The target was a DUF6314 domain-containing protein from Micrococcaceae.

Target sequence: MGGGPTGHRGQPGRWRLERDLLDRSDGTRGTFSGVVLFTPTDDGGLDLREEGTMHWPSFTGPASREYVLKRAPRPDALDVFFPDGRPFHRMSFTPDASLDSHWCDPDTYRVSYTRQGPDQFSFSWDVTGPRKDLLLVSHLERIPA

Starting minibinder: MFKSKFSSNLTESEKREANKLVAEIAIQIVEDAEDEGKDLNDKEVQLDILEQTIMAFLEGYSL

Predicted starting complex, target first:
Amino acid sequence: MGGGPTGHRGQPGRWRLERDLLDRSDGTRGTFSGVVLFTPTDDGGLDLREEGTMHWPSFTGPASREYVLKRAPRPDALDVFFPDGRPFHRMSFTPDASLDSHWCDPDTYRVSYTRQGPDQFSFSWDVTGPRKDLLLVSHLERIPA
Amino acid sequence: MFKSKFSSNLTESEKREANKLVAEIAIQIVEDAEDEGKDLNDKEVQLDILEQTIMAFLEGYSL
């Protein structure tokens, strides 16, 4: 067990993010281009800020989102909060392959991860079903310090 | 400044599915670090893996 995110004051992690969402039901495409910044907090958690420019057919403008990530009671999880303190979700890093097929209805989610180099990777989220027909592709590149 | 439309609209069921799928990606991120010879006991390596895992998870929230 190495130290947690509280070992040293370090530079924030900085990542360039390019996100491309395609709604395949009607061909609508939205994009986001910006940066993700992680900042360690005094209590051993992380602040996350995503900031950039969003493009939709009827809108182009600044966009941002923020989360506060705090240690959960379990060591393999983080609690995610909105900046105003409302809880959002508990993120769990322990795979649980056995469990709950019922929560997948009615849409099918597929995710993939591809690394193009030590500082570059991509995620894709492919959602099909009666409610959604979406392809989200995200490209991330580390910004050197 | 507008908040992004890519966040906060997921149901609890969709959040649980995203978490399950991202946990599988976290294993791949760790395996890639090992294949590159990185020291998993190094605090900077650990933080980097954590950041990548968090970003994978949050991208699912953009749906």
């Amino acid at each position: 067990m190495g130290g947690g995110p509280t070992g040293h004051r370090g530079q924030p992690g900085r990542w360039r993010l390019e996100r491309d969402l395609l709604d395949r039901s009607d061909g609508t495409r939205g994009t986001f281009s910006g940066v993700v910044l992680f900042t360690p907090t005094d209590d051993g958690g992380l602040d996350l800020r995503e900031e950039g420019t969003m493009h939709w057919p009827s809108f182009t403008g600044p966009a941002s989102r923020e989360y506060v990530l705090k240690r959960a009671p379990r060591p393999d999880a983080l609690d995610v909060f909105f900046p105003d303190g409302r809880p959002f979700h508990r993120m769990s890093f322990t795979p649980d392959a056995s469990l709950d097929s019922h929560w997948c209805d009615p849409d099918t989610y597929r995710v993939s991860y591809t690394r193009q180099g030590p500082d570059q990777f991509s995620f894709s989220w492919d959602v099909t079903g009666p409610r959604k027909d979406l392809l989200l592709v995200s490209h991330l590149e580390r910004i050197p310090a | 400044m507008f908040k992004s439309k890519f966040s906060s609209n997921l149901t609890e069921s969709e959040k649980r599915e995203a978490n399950k799928l991202v946990a599988e990606i976290a294993i791949q991120i760790v395996e890639d670090a090992e294949d590159e010879g990185k020291d998993l006991n190094d605090k900077e390596v650990q933080l980097d893996i954590l950041e990548q895992t968090i970003m994978a998870f949050l991208e699912g929230y953009s749906l």

All structures and effects on binding described here were computed, and none was measured in an experiment.

Round 1 made the swap F57N in binder helix 2, where the phenylalanine lay against target H89 and M91. Predicted binding was weaker, so the starting design remained the template, the best design so far. The asparagine kept M91 but lost H89, and its polar amide probably suited this largely nonpolar spot poorly.

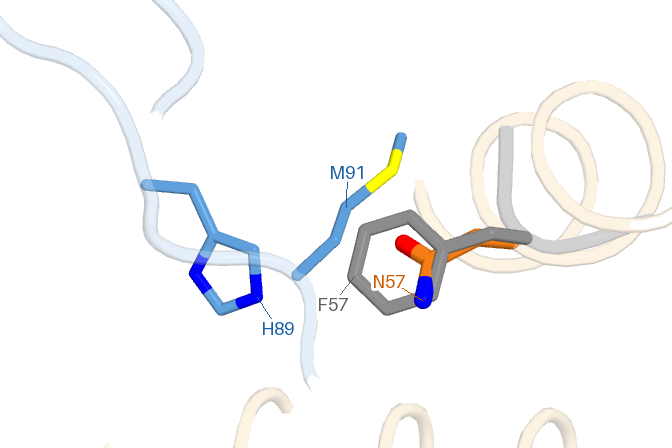
F57N with target H89 and M91, showing the old side chain in gray, the new one in orange and target residues in blue. Dashes in these pictures mark polar contacts in a single prediction; the description keeps to bonds found in a majority of the models.

Round 2 tested E14R in helix 1. The glutamate hydrogen-bonded to target Y109 and formed a salt bridge with K132, but sat near the acidic D107. Predicted binding was essentially unchanged, and the swap was dropped. Arginine kept the hydrogen bond and paired with target D105 and D107 while approaching K132, apparently exchanging one charge conflict for another.

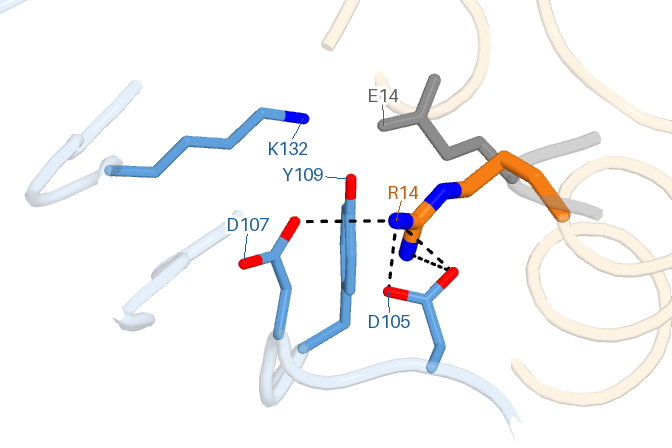
E14R with target D105, D107, Y109 and K132.

In round 3, K3E altered a lysine in the binder's N-terminal loop that had no lasting target contact. The swap was computed to be neutral and was not kept. The glutamate only grazed target S64, presumably too lightly to matter.

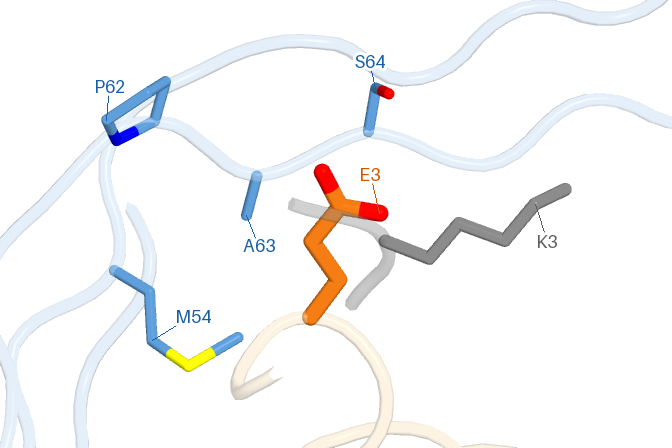
K3E near target M54, P62, A63 and S64.

Round 4 combined Q46F/L63K. Binder Q46, in helix 2, had no regular partner, whereas the terminal L63 rested on target Y109, W125 and L136. The variant was a poorer predicted binder and was discarded. Neither new residue engaged the target, the binder shifted, and its D32 lost polar links to target Y113 and R115. Losing the leucine's hydrophobic contacts was a plausible cause, although the swaps were not tested separately.

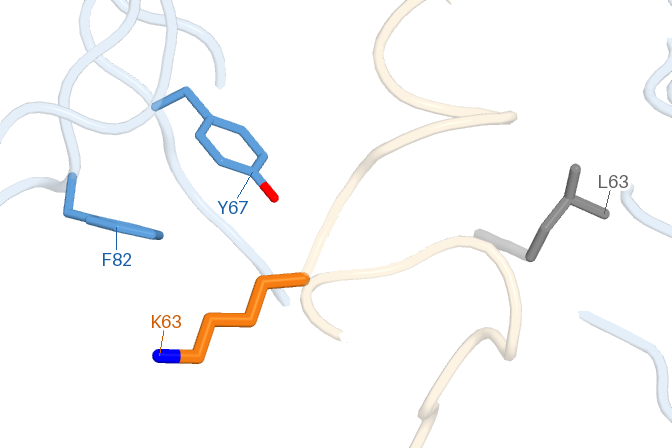
L63K near target Y67 and F82, with the old binder laid onto the new pose.

Round 5 introduced E59R in helix 2. Although close to target E50, the glutamate formed salt bridges with R19 and R65, hydrogen-bonded to S138 and touched L17. Predicted binding was reduced, and the template kept E59. Arginine paired with target E50 but faced the positive R19, and the binder moved, loosening its C-terminal contacts. The two target arginines seemed to favor an acidic partner.

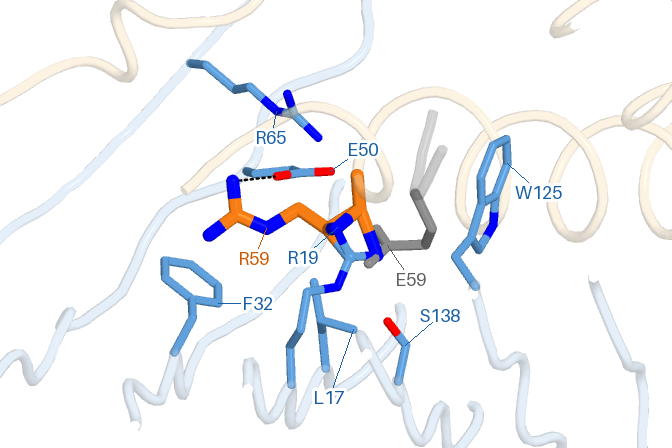
E59R among target L17, R19, E50, R65 and S138.

Round 6 made N41D in the loop between the binder's helices, where the asparagine had no persistent contact. Predicted binding stayed about level, leaving the template as it was. The aspartate also lay clear of the target, which probably explained the indifference.

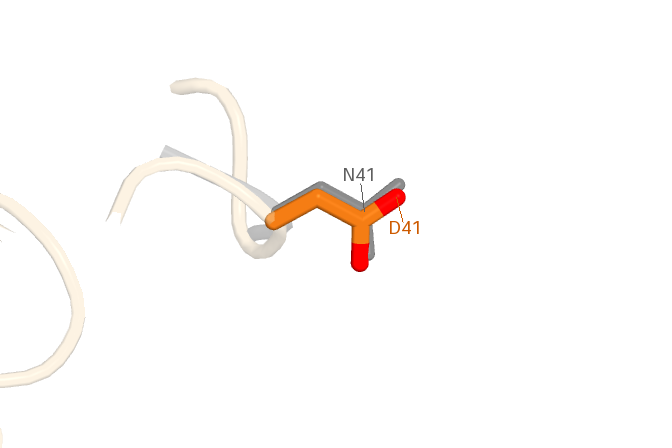
N41D, with no target residue close enough to draw.

In round 7, F57W enlarged the binder ring that met target H89 and M91. The result was a comparable predicted binder and was not adopted. Tryptophan additionally reached target Y67, V80 and F88, but binder E59 lost its salt bridge to target R65, perhaps offsetting the extra packing.

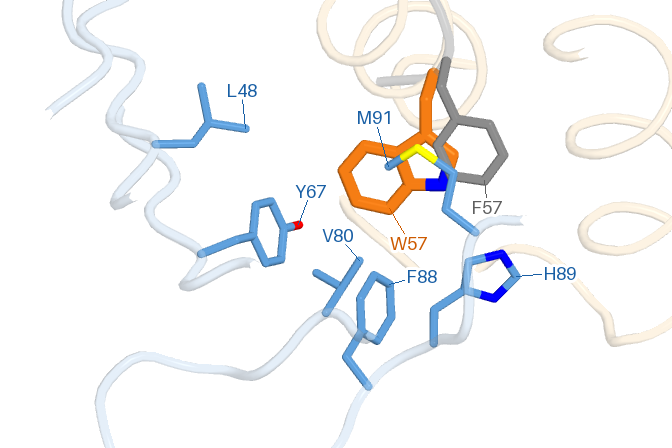
F57W with target Y67, V80, F88, H89 and M91.

Round 8 tested A56V at a helix 2 alanine that touched target F123. Predicted binding was stronger, and this variant became the template. Valine kept F123 and added packing and a backbone hydrogen bond with target W125, suggesting that it filled spare room beside the aromatic rings. Elsewhere, binder Q28 and Q52 gained hydrogen bonds to target Y113, while binder D32 lost its own.

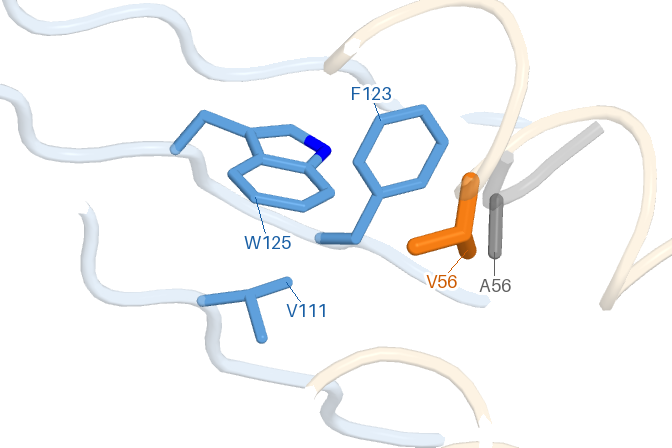
A56V beside target V111, F123 and W125.

Round 9 paired F2A/E51M. Binder F2, in the N-terminal loop, covered target R19 and L21, while E51 in helix 2 hydrogen-bonded to target W15 and touched F38. The pair was computed to be unfavorable and was set aside. Alanine made no lasting contact, methionine retained only F38, and binder Q52 and M55 lost their hold on target W15. Either swap could have been responsible.

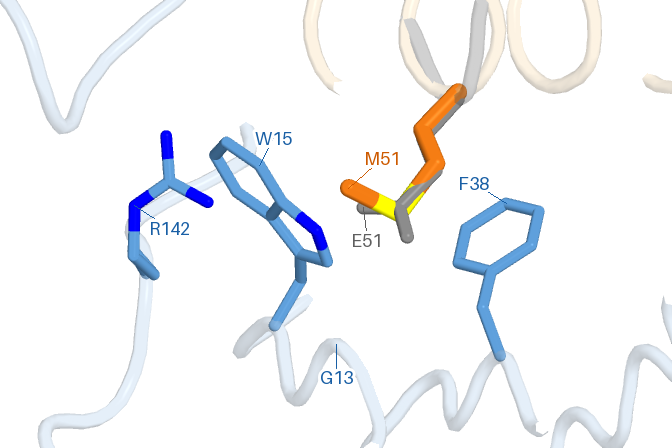
E51M with target G13, W15, F38 and R142.

In round 10, Q52W replaced a helix 2 glutamine that lay against target W15 and F121 and hydrogen-bonded to Y113. This variant was expected to be a weaker binder, so Q52 stayed. Tryptophan kept the packing partners and reached target R115 but lacked the hydrogen bond, for which added bulk was apparently no substitute.

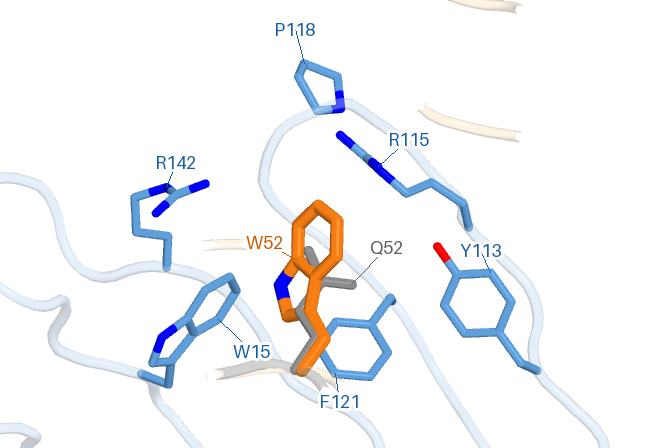
Q52W among target W15, Y113, R115 and F121.

Round 11 applied K3L to the loop lysine, which still had no regular target partner. Predicted binding was improved, and the swap joined A56V in the template. Leucine settled against target L136, while binder M1 reached target A63 and binder F2 reached target G30 and T31. A nonpolar side chain may have anchored the loop where neither lysine nor glutamate had.

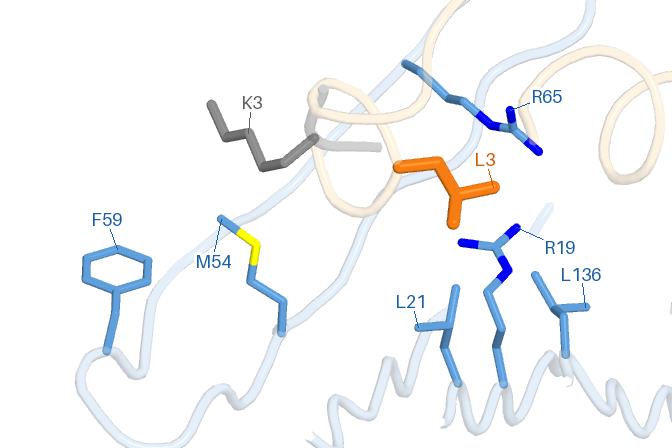
K3L near target R19, L21, M54 and L136.

Round 12 made L21I in binder helix 1, where the leucine contacted target Y109, V111 and W125. The swap gave a poorer predicted binder and was rejected. Isoleucine retained only W125, and several contacts of the binder's N-terminal loop disappeared. Branching closer to the backbone probably made it a less suitable shape for this surface.

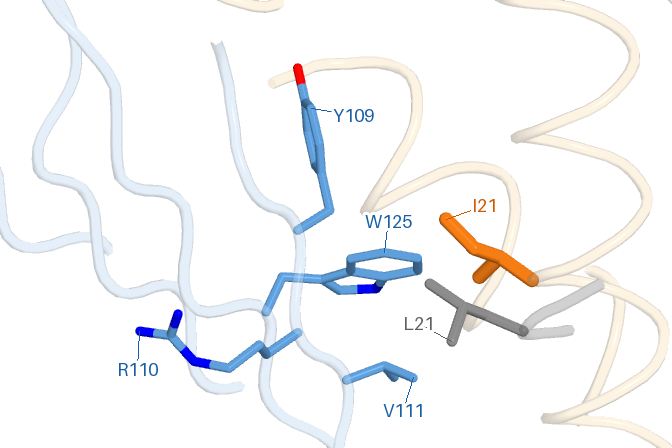
L21I with target Y109, V111 and W125.

Round 13 tested R16H at a helix 1 arginine that hydrogen-bonded to the backbone of target S98. Predicted binding changed little, and the template kept arginine. Histidine bonded to the backbone of target D96 instead and touched L99, seemingly an even exchange.

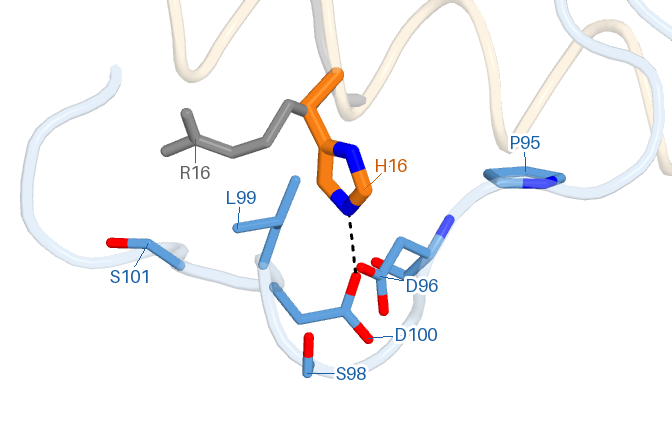
R16H beside target D96, S98 and L99.

Round 14 combined A18I/T53W. Binder A18, in helix 1, had no consistent contact in this template, and T53, in helix 2, touched target M91 and F93. Together the swaps were computed to be favorable, and both were carried forward. Isoleucine met target Y109 and W125, while tryptophan spread over L78, M91, S92 and F93. Fuller hydrophobic packing was the likely reason, though neither swap could be credited alone.

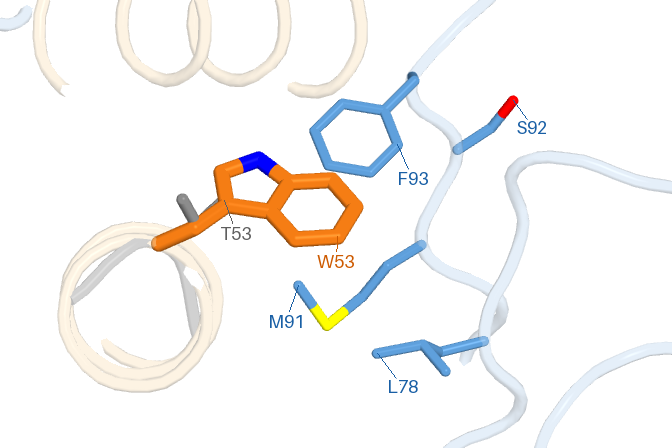
T53W with target L78, M91, S92 and F93.

In round 15, E17K/L21I altered helix 1. The glutamate lay against target Y109 and hydrogen-bonded to its backbone, close to the acidic D105, and the leucine touched Y109, V111 and W125. Predicted binding was reduced, and neither swap was kept. Lysine gained a salt bridge to target D105 but let go of Y109. Isoleucine retained the leucine's partners, yet binder L3 again lost target L136. Given round 12, L21I may have contributed, leaving the effect of E17K uncertain.

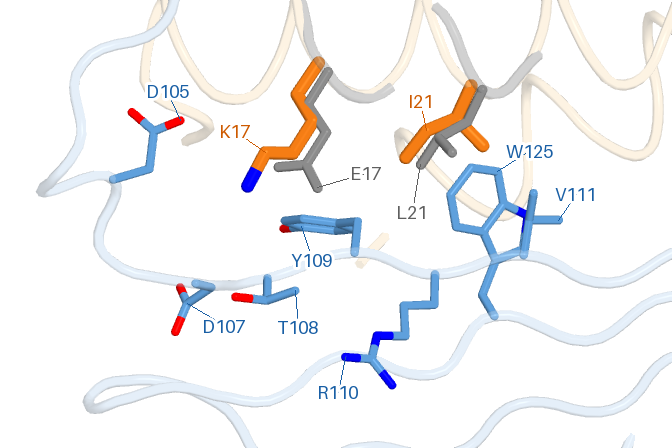
E17K/L21I with target D105, Y109, V111 and W125.

Round 16 introduced F57A, removing a ring that now contacted target H89, R90 and M91. The variant was a better predicted binder and became the template. Alanine touched only M91, which binder Y61 now also reached, and the contacts did not readily explain the gain. With the bulky W53 one helical turn away, a small, helix-favoring residue may have eased crowding without asparagine's polarity. The earlier swaps here had been made in a template lacking W53.

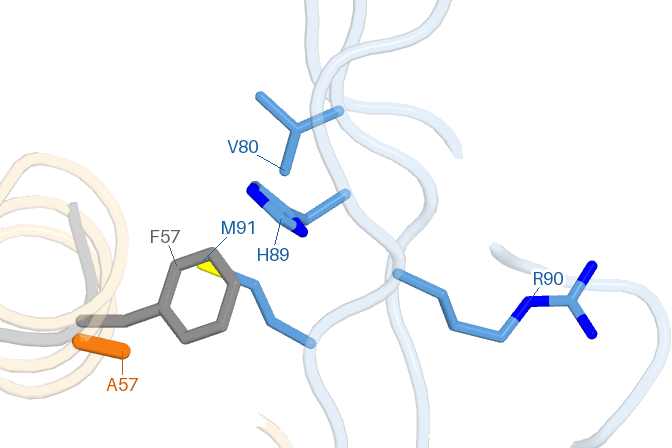
F57A near target V80, H89, R90 and M91.

Round 17 tested M55Y in helix 2, where methionine nestled among target W15, V36, F38, F121 and L140. Predicted binding was about the same, so methionine stayed. Tyrosine exchanged target W15 and F121 for L17 and F123 and hydrogen-bonded to R19 and E50. The cost of burying its hydroxyl may have cancelled the benefit of those bonds.

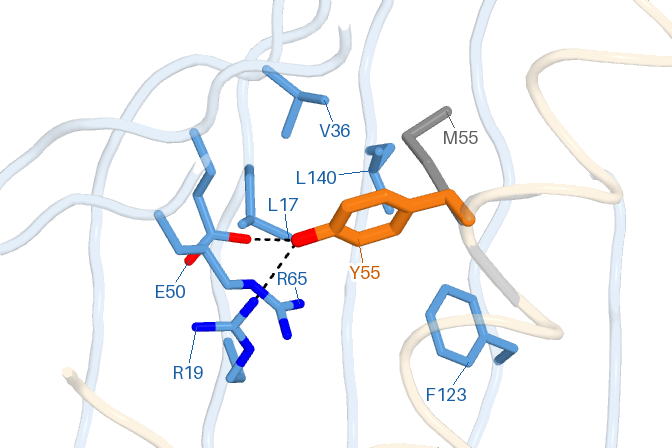
M55Y among target L17, R19, V36, E50, F123 and L140.

In round 18, K15R replaced a helix 1 lysine that leaned on target H89. The swap had no clear effect on predicted binding and was left out. Arginine offered the same charge and the same contact, so the two appeared interchangeable.

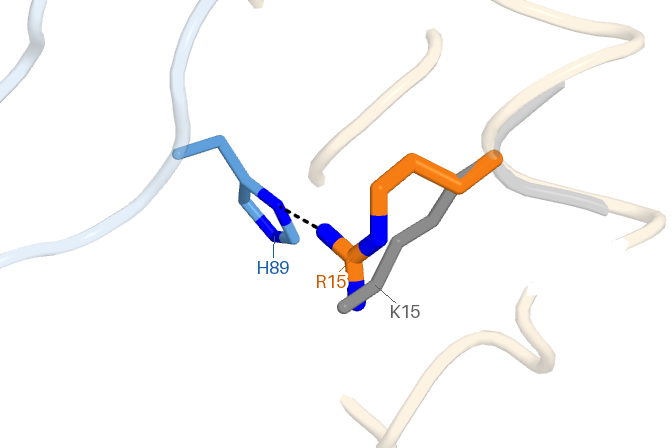
K15R beside target H89.

Round 19 made E51Q in helix 2. The glutamate hydrogen-bonded to target W15 and the G13 backbone, touched F38 and formed a salt bridge with R142. Predicted binding was effectively unchanged, and the template stood. Glutamine preserved only the W15 bond and the F38 contact, suggesting that these mattered more than the charge.

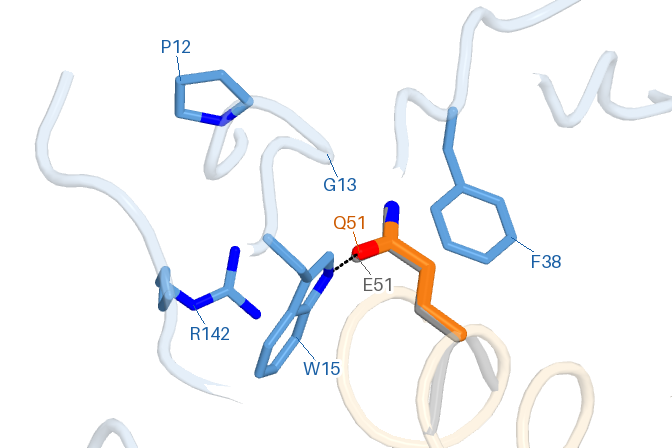
E51Q with target G13, W15, F38 and R142.

The best design overall was the template from round 16, carrying K3L/A18I/T53W/A56V/F57A. It was expected to be a far stronger binder than the starting design, and its interface was modelled with confidence.

Best design: MFLSKFSSNLTESEKREINKLVAEIAIQIVEDAEDEGKDLNDKEVQLDILEQWIMVALEGYSL

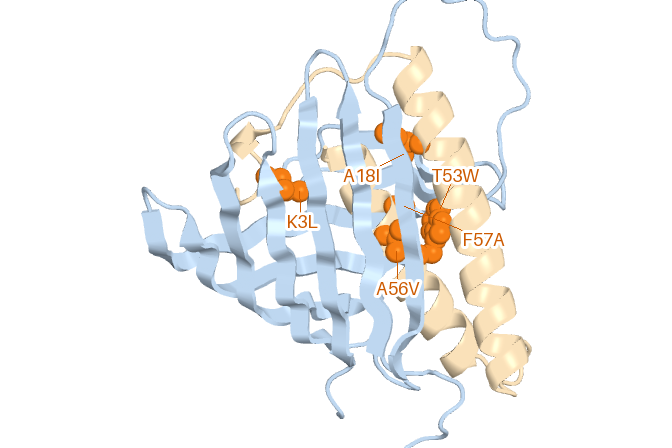
The whole final complex, with the target in pale blue, the binder in pale orange and side chains that differ from the start as orange spheres.

Overall, the predictions favored nonpolar packing by both binder helices across the target's strands. In helix 1, this meant leucine at position 21 against target Y109, V111 and W125. In helix 2, it meant valine at 56 against target F123 and W125, tryptophan at 53 over target M91 and F93 (tested only alongside isoleucine at 18) and, in that setting, alanine at 57. Binder position 55 accepted methionine or tyrosine. At the binder's ends, leucine was favored at 3, and hydrophobic F2 and L63 appeared worth keeping, although each was changed only in a paired swap.

Among the binder's polar positions, the predictions favored glutamate at 59 facing target R19 and R65, glutamine at 52 bonding to target Y113, and glutamate or glutamine at 51 bonding to target W15. The swaps tried at binder positions 14, 15, 16 and 41 made little difference. The choices computed to be worth avoiding were arginine at 59, isoleucine at 21, tryptophan at 52 and asparagine at 57.